Side-chain changes in a minibinder against desulfoferrodoxin

The target is desulfoferrodoxin from a bacterium of the Terrabacteria group, and the sequence used may be just one domain of it. The site is mostly loops, with a few helix and strand residues, and the binder is a 90-residue minibinder. All structures and binding outcomes here are predicted from computed complexes, not measured.

Target sequence: MKFYICNHCGNIIAYVKSSGVPVVCCGEKMQELVPNTTDAAVEKHVPVIQIDGAKVTVTVGSAEHPMIPEHYIQWIALATRQGNQRKELEAGQKPQAEFMLCEGDEVEAAYAYCNLHGLWKAEP

Starting binder: GEVRTVYYTYGPYIVLRVEDEDVTIAFVFDLEENTLYVRIQDGGRLQILQMKGANLKDVEEIREILETEEPIEKIFEWLERKIPGFKRLN

A model of the two together, with the target as the first chain:
Amino acid sequence: MKFYICNHCGNIIAYVKSSGVPVVCCGEKMQELVPNTTDAAVEKHVPVIQIDGAKVTVTVGSAEHPMIPEHYIQWIALATRQGNQRKELEAGQKPQAEFMLCEGDEVEAAYAYCNLHGLWKAEP
Amino acid sequence: GEVRTVYYTYGPYIVLRVEDEDVTIAFVFDLEENTLYVRIQDGGRLQILQMKGANLKDVEEIREILETEEPIEKIFEWLERKIPGFKRLN
């Protein structure tokens, strides 16, 4: 699963379907958010995936990330073999999201976006 | 418009924010890493910056600017001096 950002306005997209033609935002091609590339604390940012039957809990990270308005995890996404889900978070919430899997589905990756430190990814 | 300022601590972070109806500038100084993170929303534009090797003198300079008459313009001037290559997008 790939995400793109406009470095001018902060719009973030993921393609439902990609044609290979780049999206232009604010007069420039949107840039791919490459996960796990920001020089910041890995233990606070890399998602931790817990699978219990059909329930998937994603926590950010093994050391709890702050959730203040100026520095928080804005959203968590789960990519699976059958699709994906995304949950938005607000400052003051726990840096965590819960997801339910359909029959026969499997987790492929979890993603978390920090409003200061960009995109982070973990695989089960 | 009305300018609002915020200054507080949270764990290892010192947080400063200045805003009006068009611009929000947030500073997060990490005391453990000696790094200042800056998030600027200005006329629908976003810039995220960092200053590695920042210190408490830098934080004090920002805090003093927040007490002035035109803090937002002075903060942009401060950023242009302190962060190589920074340009206000507007």

Every change is in the binder. Each mutant is made from and compared with the current lead, initially the starting design.

The modeled complex suggests that p.Tyr37Met with p.Ile48Ala greatly loosens binding. In the lead, Tyr37 on strand 4 rests against target Leu116 and His117, while Ile48 on strand 5 grazes target Asn115 and Leu116. Both changes remove bulk near the same leucine, which may weaken a nonpolar patch, but the mutant cannot be placed reliably on the target.

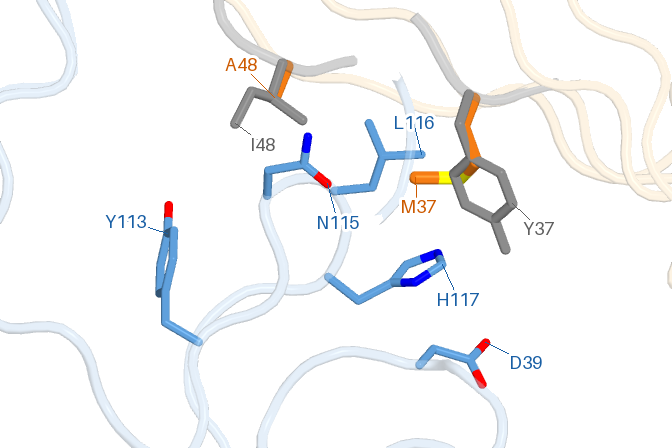
The p.Tyr37Met and p.Ile48Ala changes near target Asn115, Leu116 and His117, with old side chains gray, new ones orange and target residues blue. Only one of the repeated predictions is pictured each time, with dashes for its possible hydrogen bonds; the text goes by what most predictions agree on, which may be fewer bonds.

What p.Tyr8Gln, p.Glu33Gln, p.Tyr37Arg and p.Leu46Tyr produce is much weaker predicted binding. In the lead, Tyr8 on strand 1 hydrogen-bonds to target Glu70, and loop residue Glu33 just reaches target Ala41. Binder Leu46 on strand 5 makes a backbone-to-backbone hydrogen bond with target His8 and lies against Cys9 and Gly10. With binder Tyr37 also replaced, several patches change at once, and no dependable arrangement emerges to show which matters.

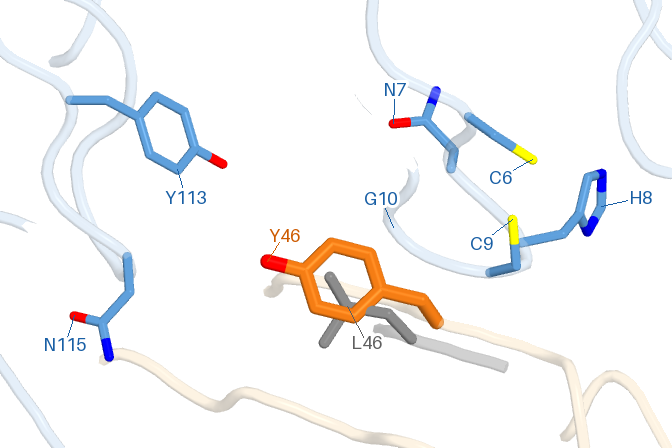
The p.Leu46Tyr change beside target His8, Cys9 and Gly10.

In simulations, the mutant with p.Tyr10Leu, p.Val15Asn, p.Glu32Asp and p.Leu46Tyr binds far less favorably than the current lead. Binder Tyr10 on strand 1 normally covers target Pro66 and Ile68, Val15 on strand 2 meets target Glu70, and loop residue Glu32 brushes target Lys44. Aromatic rings sit well against proline, so losing one could hurt, but the mutant's placement is uncertain and no single change can be blamed.

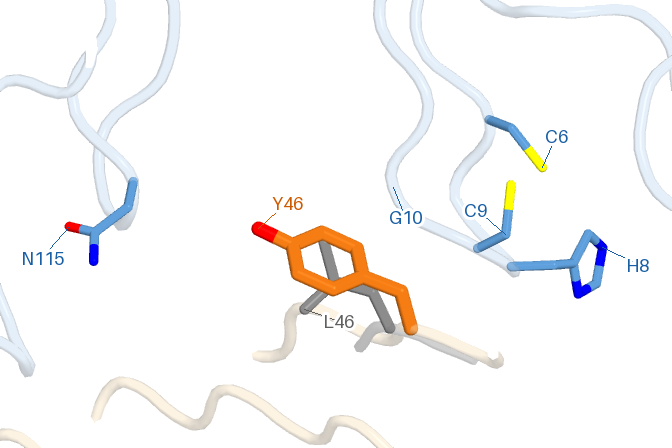
The p.Leu46Tyr change with target His8, Cys9, Gly10 and Asn115.

The model suggests that p.Glu33Lys with p.Leu89Gln tightens binding. Both sit in loops. Binder Lys33 skims target Asp39, Ala40 and Ala41, where glutamate reached only Ala41, and Gln89 keeps the leucine's faint contact with target His8. Binder Tyr8 also gains contact with target Ile68. A positive charge near an aspartate is reasonable chemistry, though its effect is not separated from that of replacing a peripheral leucine. Both changes carry forward in the new lead.

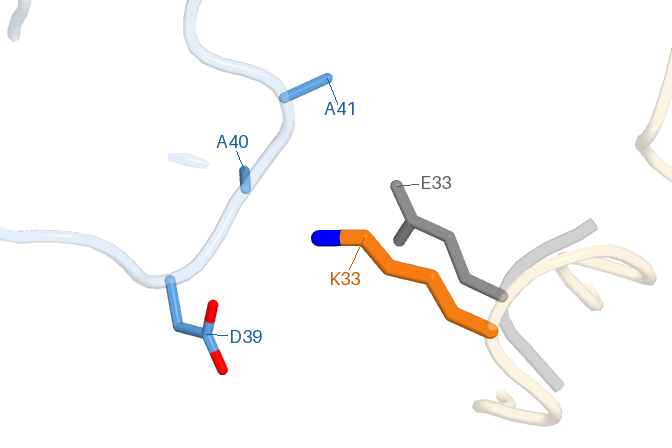
The p.Glu33Lys change near target Asp39, Ala40 and Ala41.

What p.Tyr13Gln, p.Arg17Glu, p.Arg39Tyr and p.Leu46Phe produce is far weaker computed binding. On the lead's strand 2, Tyr13 lies against target Pro66 and His71, and Arg17 forms a salt bridge with target Glu70. Binder Arg39 on strand 4 leans on target Leu116. Reversing the charge at 17 plausibly turns attraction into repulsion, but there is no trustworthy model of the new contacts, and the other changes may contribute.

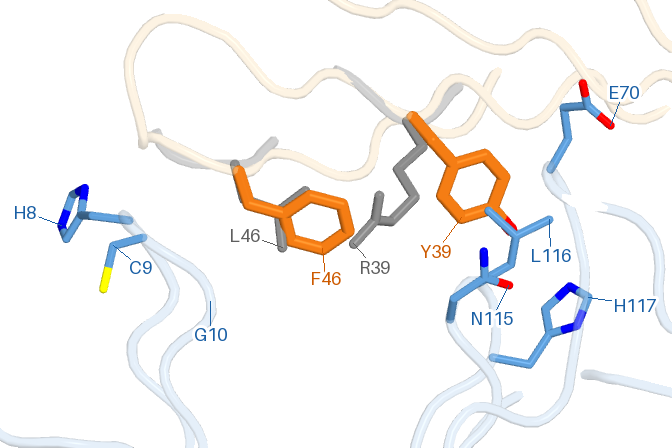
The p.Leu46Phe and p.Arg39Tyr changes overlaid on the earlier design's pose, near target His8, Cys9, Asn115 and Leu116.

In simulations, the p.Pro12Ala mutant binds about as favorably as the current lead. This loop proline only grazes target Lys44, and alanine makes no lasting contact. Neither that touch nor the rigidity of proline seems important here. The lead keeps Pro12.

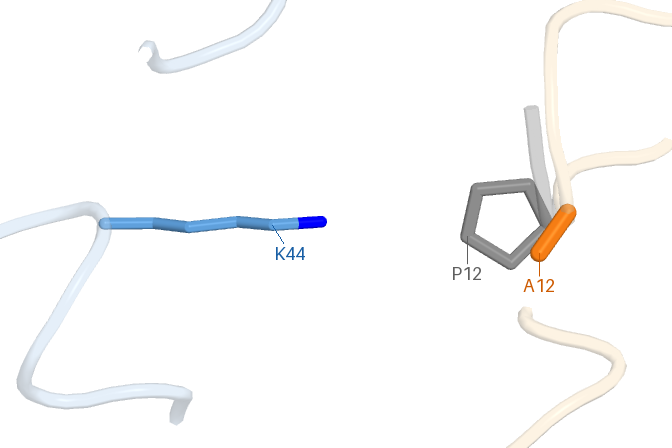
The p.Pro12Ala change near target Lys44.

The modeled complex suggests that p.Arg4Lys, p.Asp22Glu, p.Arg81Glu and p.Phe86Leu together loosen binding. Position 4 is on strand 1, 81 is on helix 2, and the others are in loops. None holds a contact with the target before or after, so the contacts do not explain the loss.

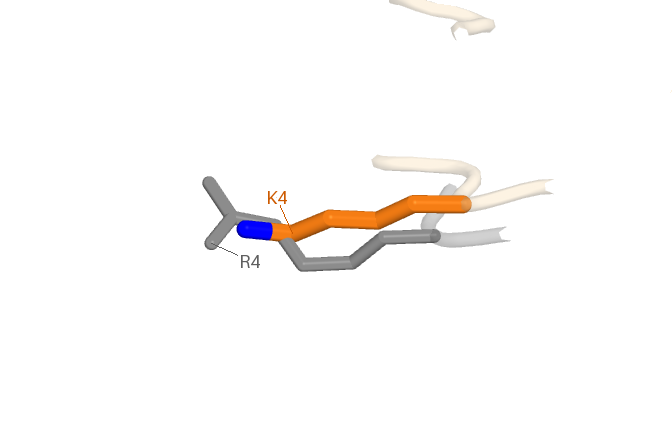
The p.Arg4Lys change, with no target residue close enough to draw.

What p.Arg17Asp, p.Arg39Asn, p.Leu46Tyr and p.Lys52Tyr produce is much weaker predicted binding. The lead pairs Arg17 with target Glu70, and Lys52 on strand 5 with target Asp39. This mutant removes the positive partner from both salt bridges and finds no convincing position on the target. Lost charge pairing is a likely cost, although the changes at 39 and 46 confound that reading.

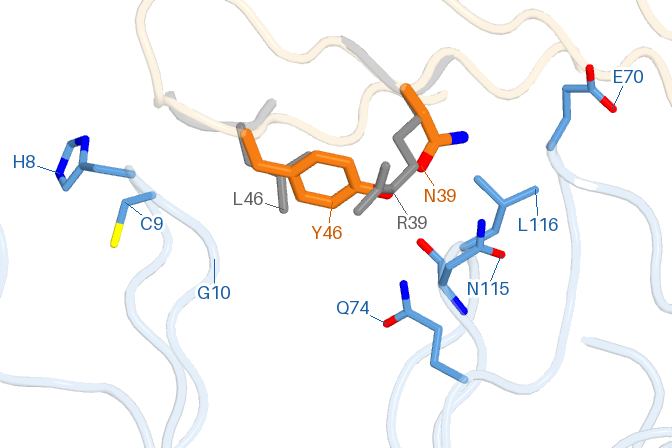
The p.Leu46Tyr and p.Arg39Asn changes overlaid on the earlier design's pose, near target His8, Cys9, Asn115 and Leu116.

In simulations, p.Lys33Ser leaves binding about as favorable as in the current lead. Serine gives up the lysine's light contacts with target Asp39, Ala40 and Ala41 at no evident cost, so a positive charge here seems unnecessary for the earlier gain. The lead retains Lys33.

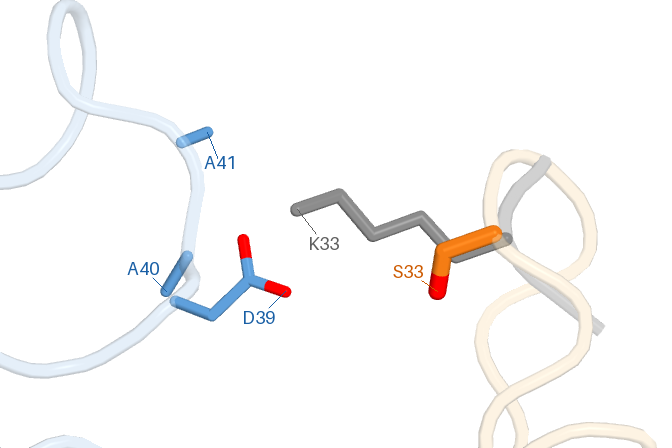
The p.Lys33Ser change near target Asp39, Ala40 and Ala41.

The model suggests that p.Leu46Tyr alone greatly loosens binding. Tyrosine keeps the backbone hydrogen bond to target His8 and the contacts with Cys9 and Gly10, while binder Arg39 loses touch with target Leu116. Perhaps the larger ring fits poorly and shifts the neighboring strand. This change could be enough to account for the earlier losses in mutants containing it, so those say little about their other changes.

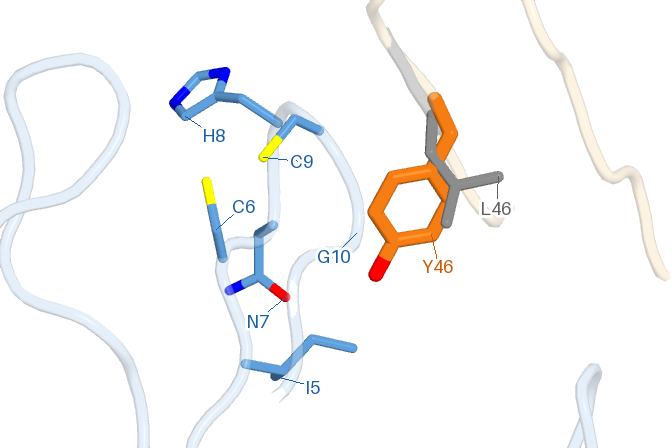
The p.Leu46Tyr change alongside target Ile5 through Gly10.

What p.Tyr37Thr produces is tighter predicted binding. Threonine keeps the contact with target Leu116 and hydrogen-bonds to His117, which the tyrosine simply rested against. Elsewhere, binder Lys33 settles against target Asp39, and binder Gln50 hydrogen-bonds to that aspartate's backbone. Less helpfully, binder Glu32 approaches the like-charged target Glu43, and binder Arg45 loses its close contact with target His8. Threonine's small, branched side chain suits a strand and may let the sheet seat better. This mutant becomes the current lead.

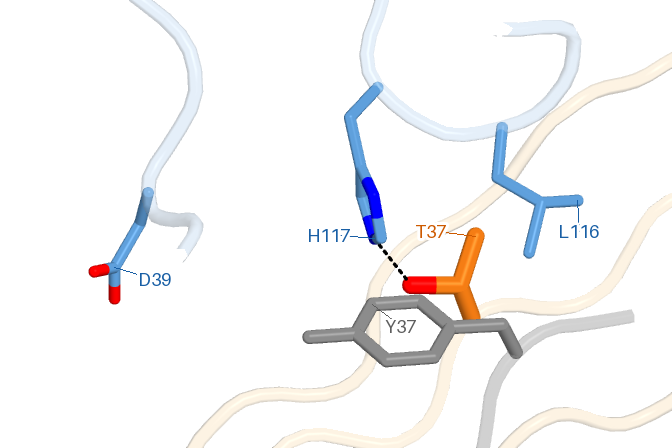
The p.Tyr37Thr change with target Asp39, Leu116 and His117.

In simulations, the mutant with p.Tyr8Phe, p.Leu46Phe, p.Ile48Asp and p.Gln50Val binds far less favorably than the current lead. It removes the groups through which binder Tyr8 and Gln50 hydrogen-bond to target Glu70 and Asp39. It also puts a ring at 46 and a charge at 48, where the lead's isoleucine now sits against target Leu116. Any of these could hurt, and the complex is too uncertain to distinguish them.

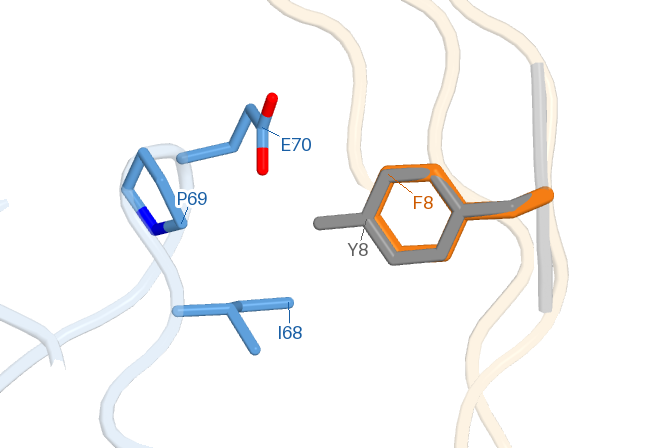
The p.Tyr8Phe change overlaid on the earlier design's pose, near target Ile68, Pro69 and Glu70.

The modeled complex suggests that p.Lys33Glu does not appreciably change binding. The lead's lysine has a salt bridge with target Asp39 and touches Ala40, whereas glutamate has no stable contact. Binder Thr37 loses its hydrogen bond to target His117, and Arg39 its packing against target Asn115. In exchange, binder Tyr13 hydrogen-bonds to target Lys44, and Glu32 no longer crowds target Glu43. These effects may cancel, and the lead stays as it is.

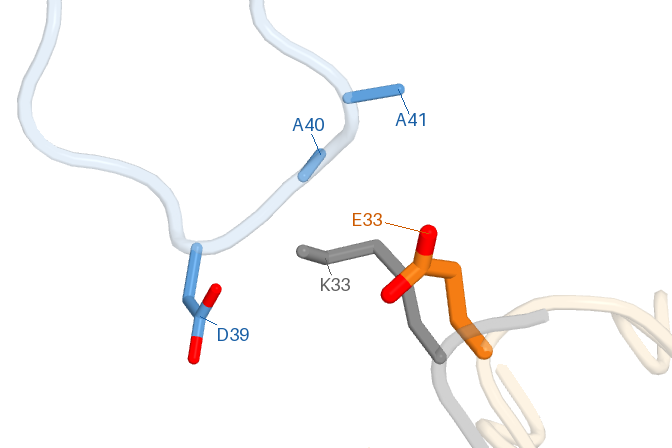
The p.Lys33Glu change near target Asp39, Ala40 and Ala41.

What p.Lys33Arg with p.Ile48Lys produces is far weaker modeled binding. Arginine preserves the salt bridge to target Asp39 and the contact with Ala40, while Lys48 trades nonpolar contact with target Leu116 for a hydrogen bond to target Tyr113. Binder Leu46 gains contact with target Cys9, and Arg39 stops resting against target Asn115. Since position 33 has tolerated quite different residues, a charge beside the target's leucine is the likelier problem, though it is not tested alone.

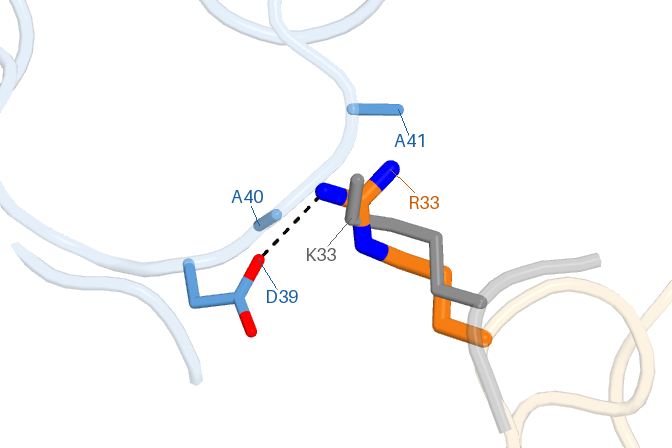
The p.Lys33Arg change near target Asp39, Ala40 and Ala41.

In simulations, the p.Gly85Lys mutant binds about as favorably as the current lead. Neither residue at this loop position stays in contact with the target, so the added charge apparently has nothing to act on. The change is not kept.

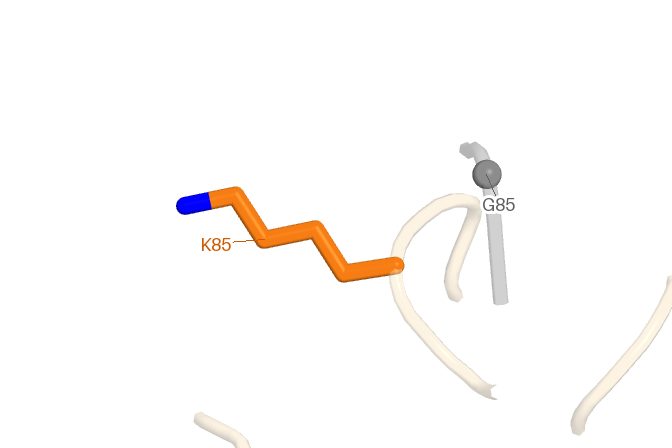
The p.Gly85Lys change, with no target residue near enough to show.

The model suggests that p.Tyr8Gln, p.Arg17Tyr, p.Lys33Trp and p.Arg39Lys greatly loosen binding. In the lead, Tyr8 and Arg17 hold target Glu70, Lys33 pairs with target Asp39, and Arg39 hydrogen-bonds to the backbone of target Asn115 while lying against it and Leu116. The mutant has no well-defined bound position. Disrupting the group around target Glu70 is a plausible cause, but remains an inference.

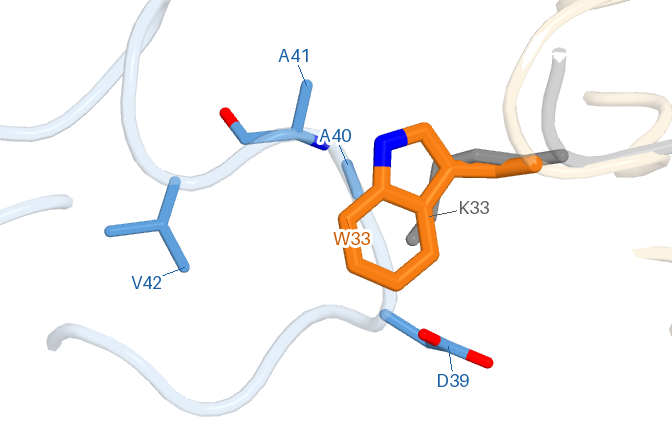
The p.Lys33Trp change near target Asp39, Ala40, Ala41 and Val42.

What p.Pro12Asp, p.Lys33Glu, p.Gln41Arg and p.Arg45Leu produce is tighter predicted binding. On strand 4, Arg41 hydrogen-bonds to the backbone of target Cys9, where glutamine had no lasting contact. On strand 5, Leu45 sits against target His8, whereas arginine only brushed His8 and Cys9. Binder Asp12 and Glu33 make no steady contacts, and the shifts elsewhere match those of p.Lys33Glu alone. Because that change was neutral, as was alanine at 12, positions 41 and 45 are the likelier source of the gain, though neither is isolated. All four changes are kept.

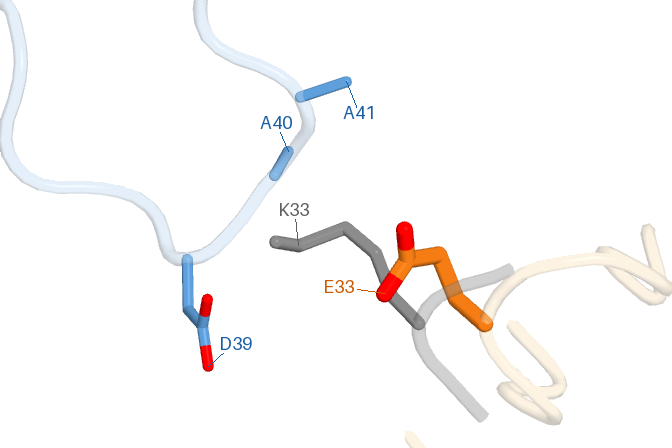
The p.Lys33Glu change beside target Asp39, Ala40 and Ala41.

That mutant is the best design overall, with a confidently modeled interface and far better predicted binding than the start. It carries p.Pro12Asp, p.Tyr37Thr, p.Gln41Arg, p.Arg45Leu and p.Leu89Gln, with position 33 back at its original glutamate.

Final binder: GEVRTVYYTYGDYIVLRVEDEDVTIAFVFDLEENTLTVRIRDGGLLQILQMKGANLKDVEEIREILETEEPIEKIFEWLERKIPGFKRQN

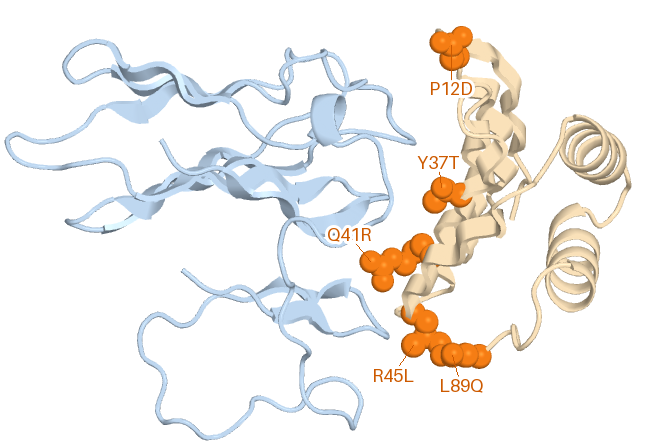
The whole final complex, with the target pale blue, the binder pale orange and side chains that differ from the start as orange spheres.

For this target, the predictions favor a sheet that meets several loops at once. Binder tyrosines at 8, 10 and 13 cover target Pro66, Ile68 and His71. Target Glu70 takes a hydrogen bond from binder Tyr8 and a salt bridge from Arg17, with the small nonpolar Val15, Ala26 and Val28 around it, and binder Lys52 pairs with target Asp39. These contacts are present in both the starting and final designs, though none is tested alone.

The clearest predicted preferences are threonine over tyrosine at binder position 37, facing target Leu116, and leucine over tyrosine at 46, where the backbone pairs with target His8. More tentatively, the models favor binder Arg39 and a nonpolar Ile48 near target Leu116, a long hydrogen-bond donor at 41 reaching target Cys9, and leucine at 45 against target His8. Binder loop positions 12, 33 and 85 appear tolerant. The predictions argue against an aromatic ring at 46 and, less firmly, against a charge at 48 or removing the partners of target Glu70.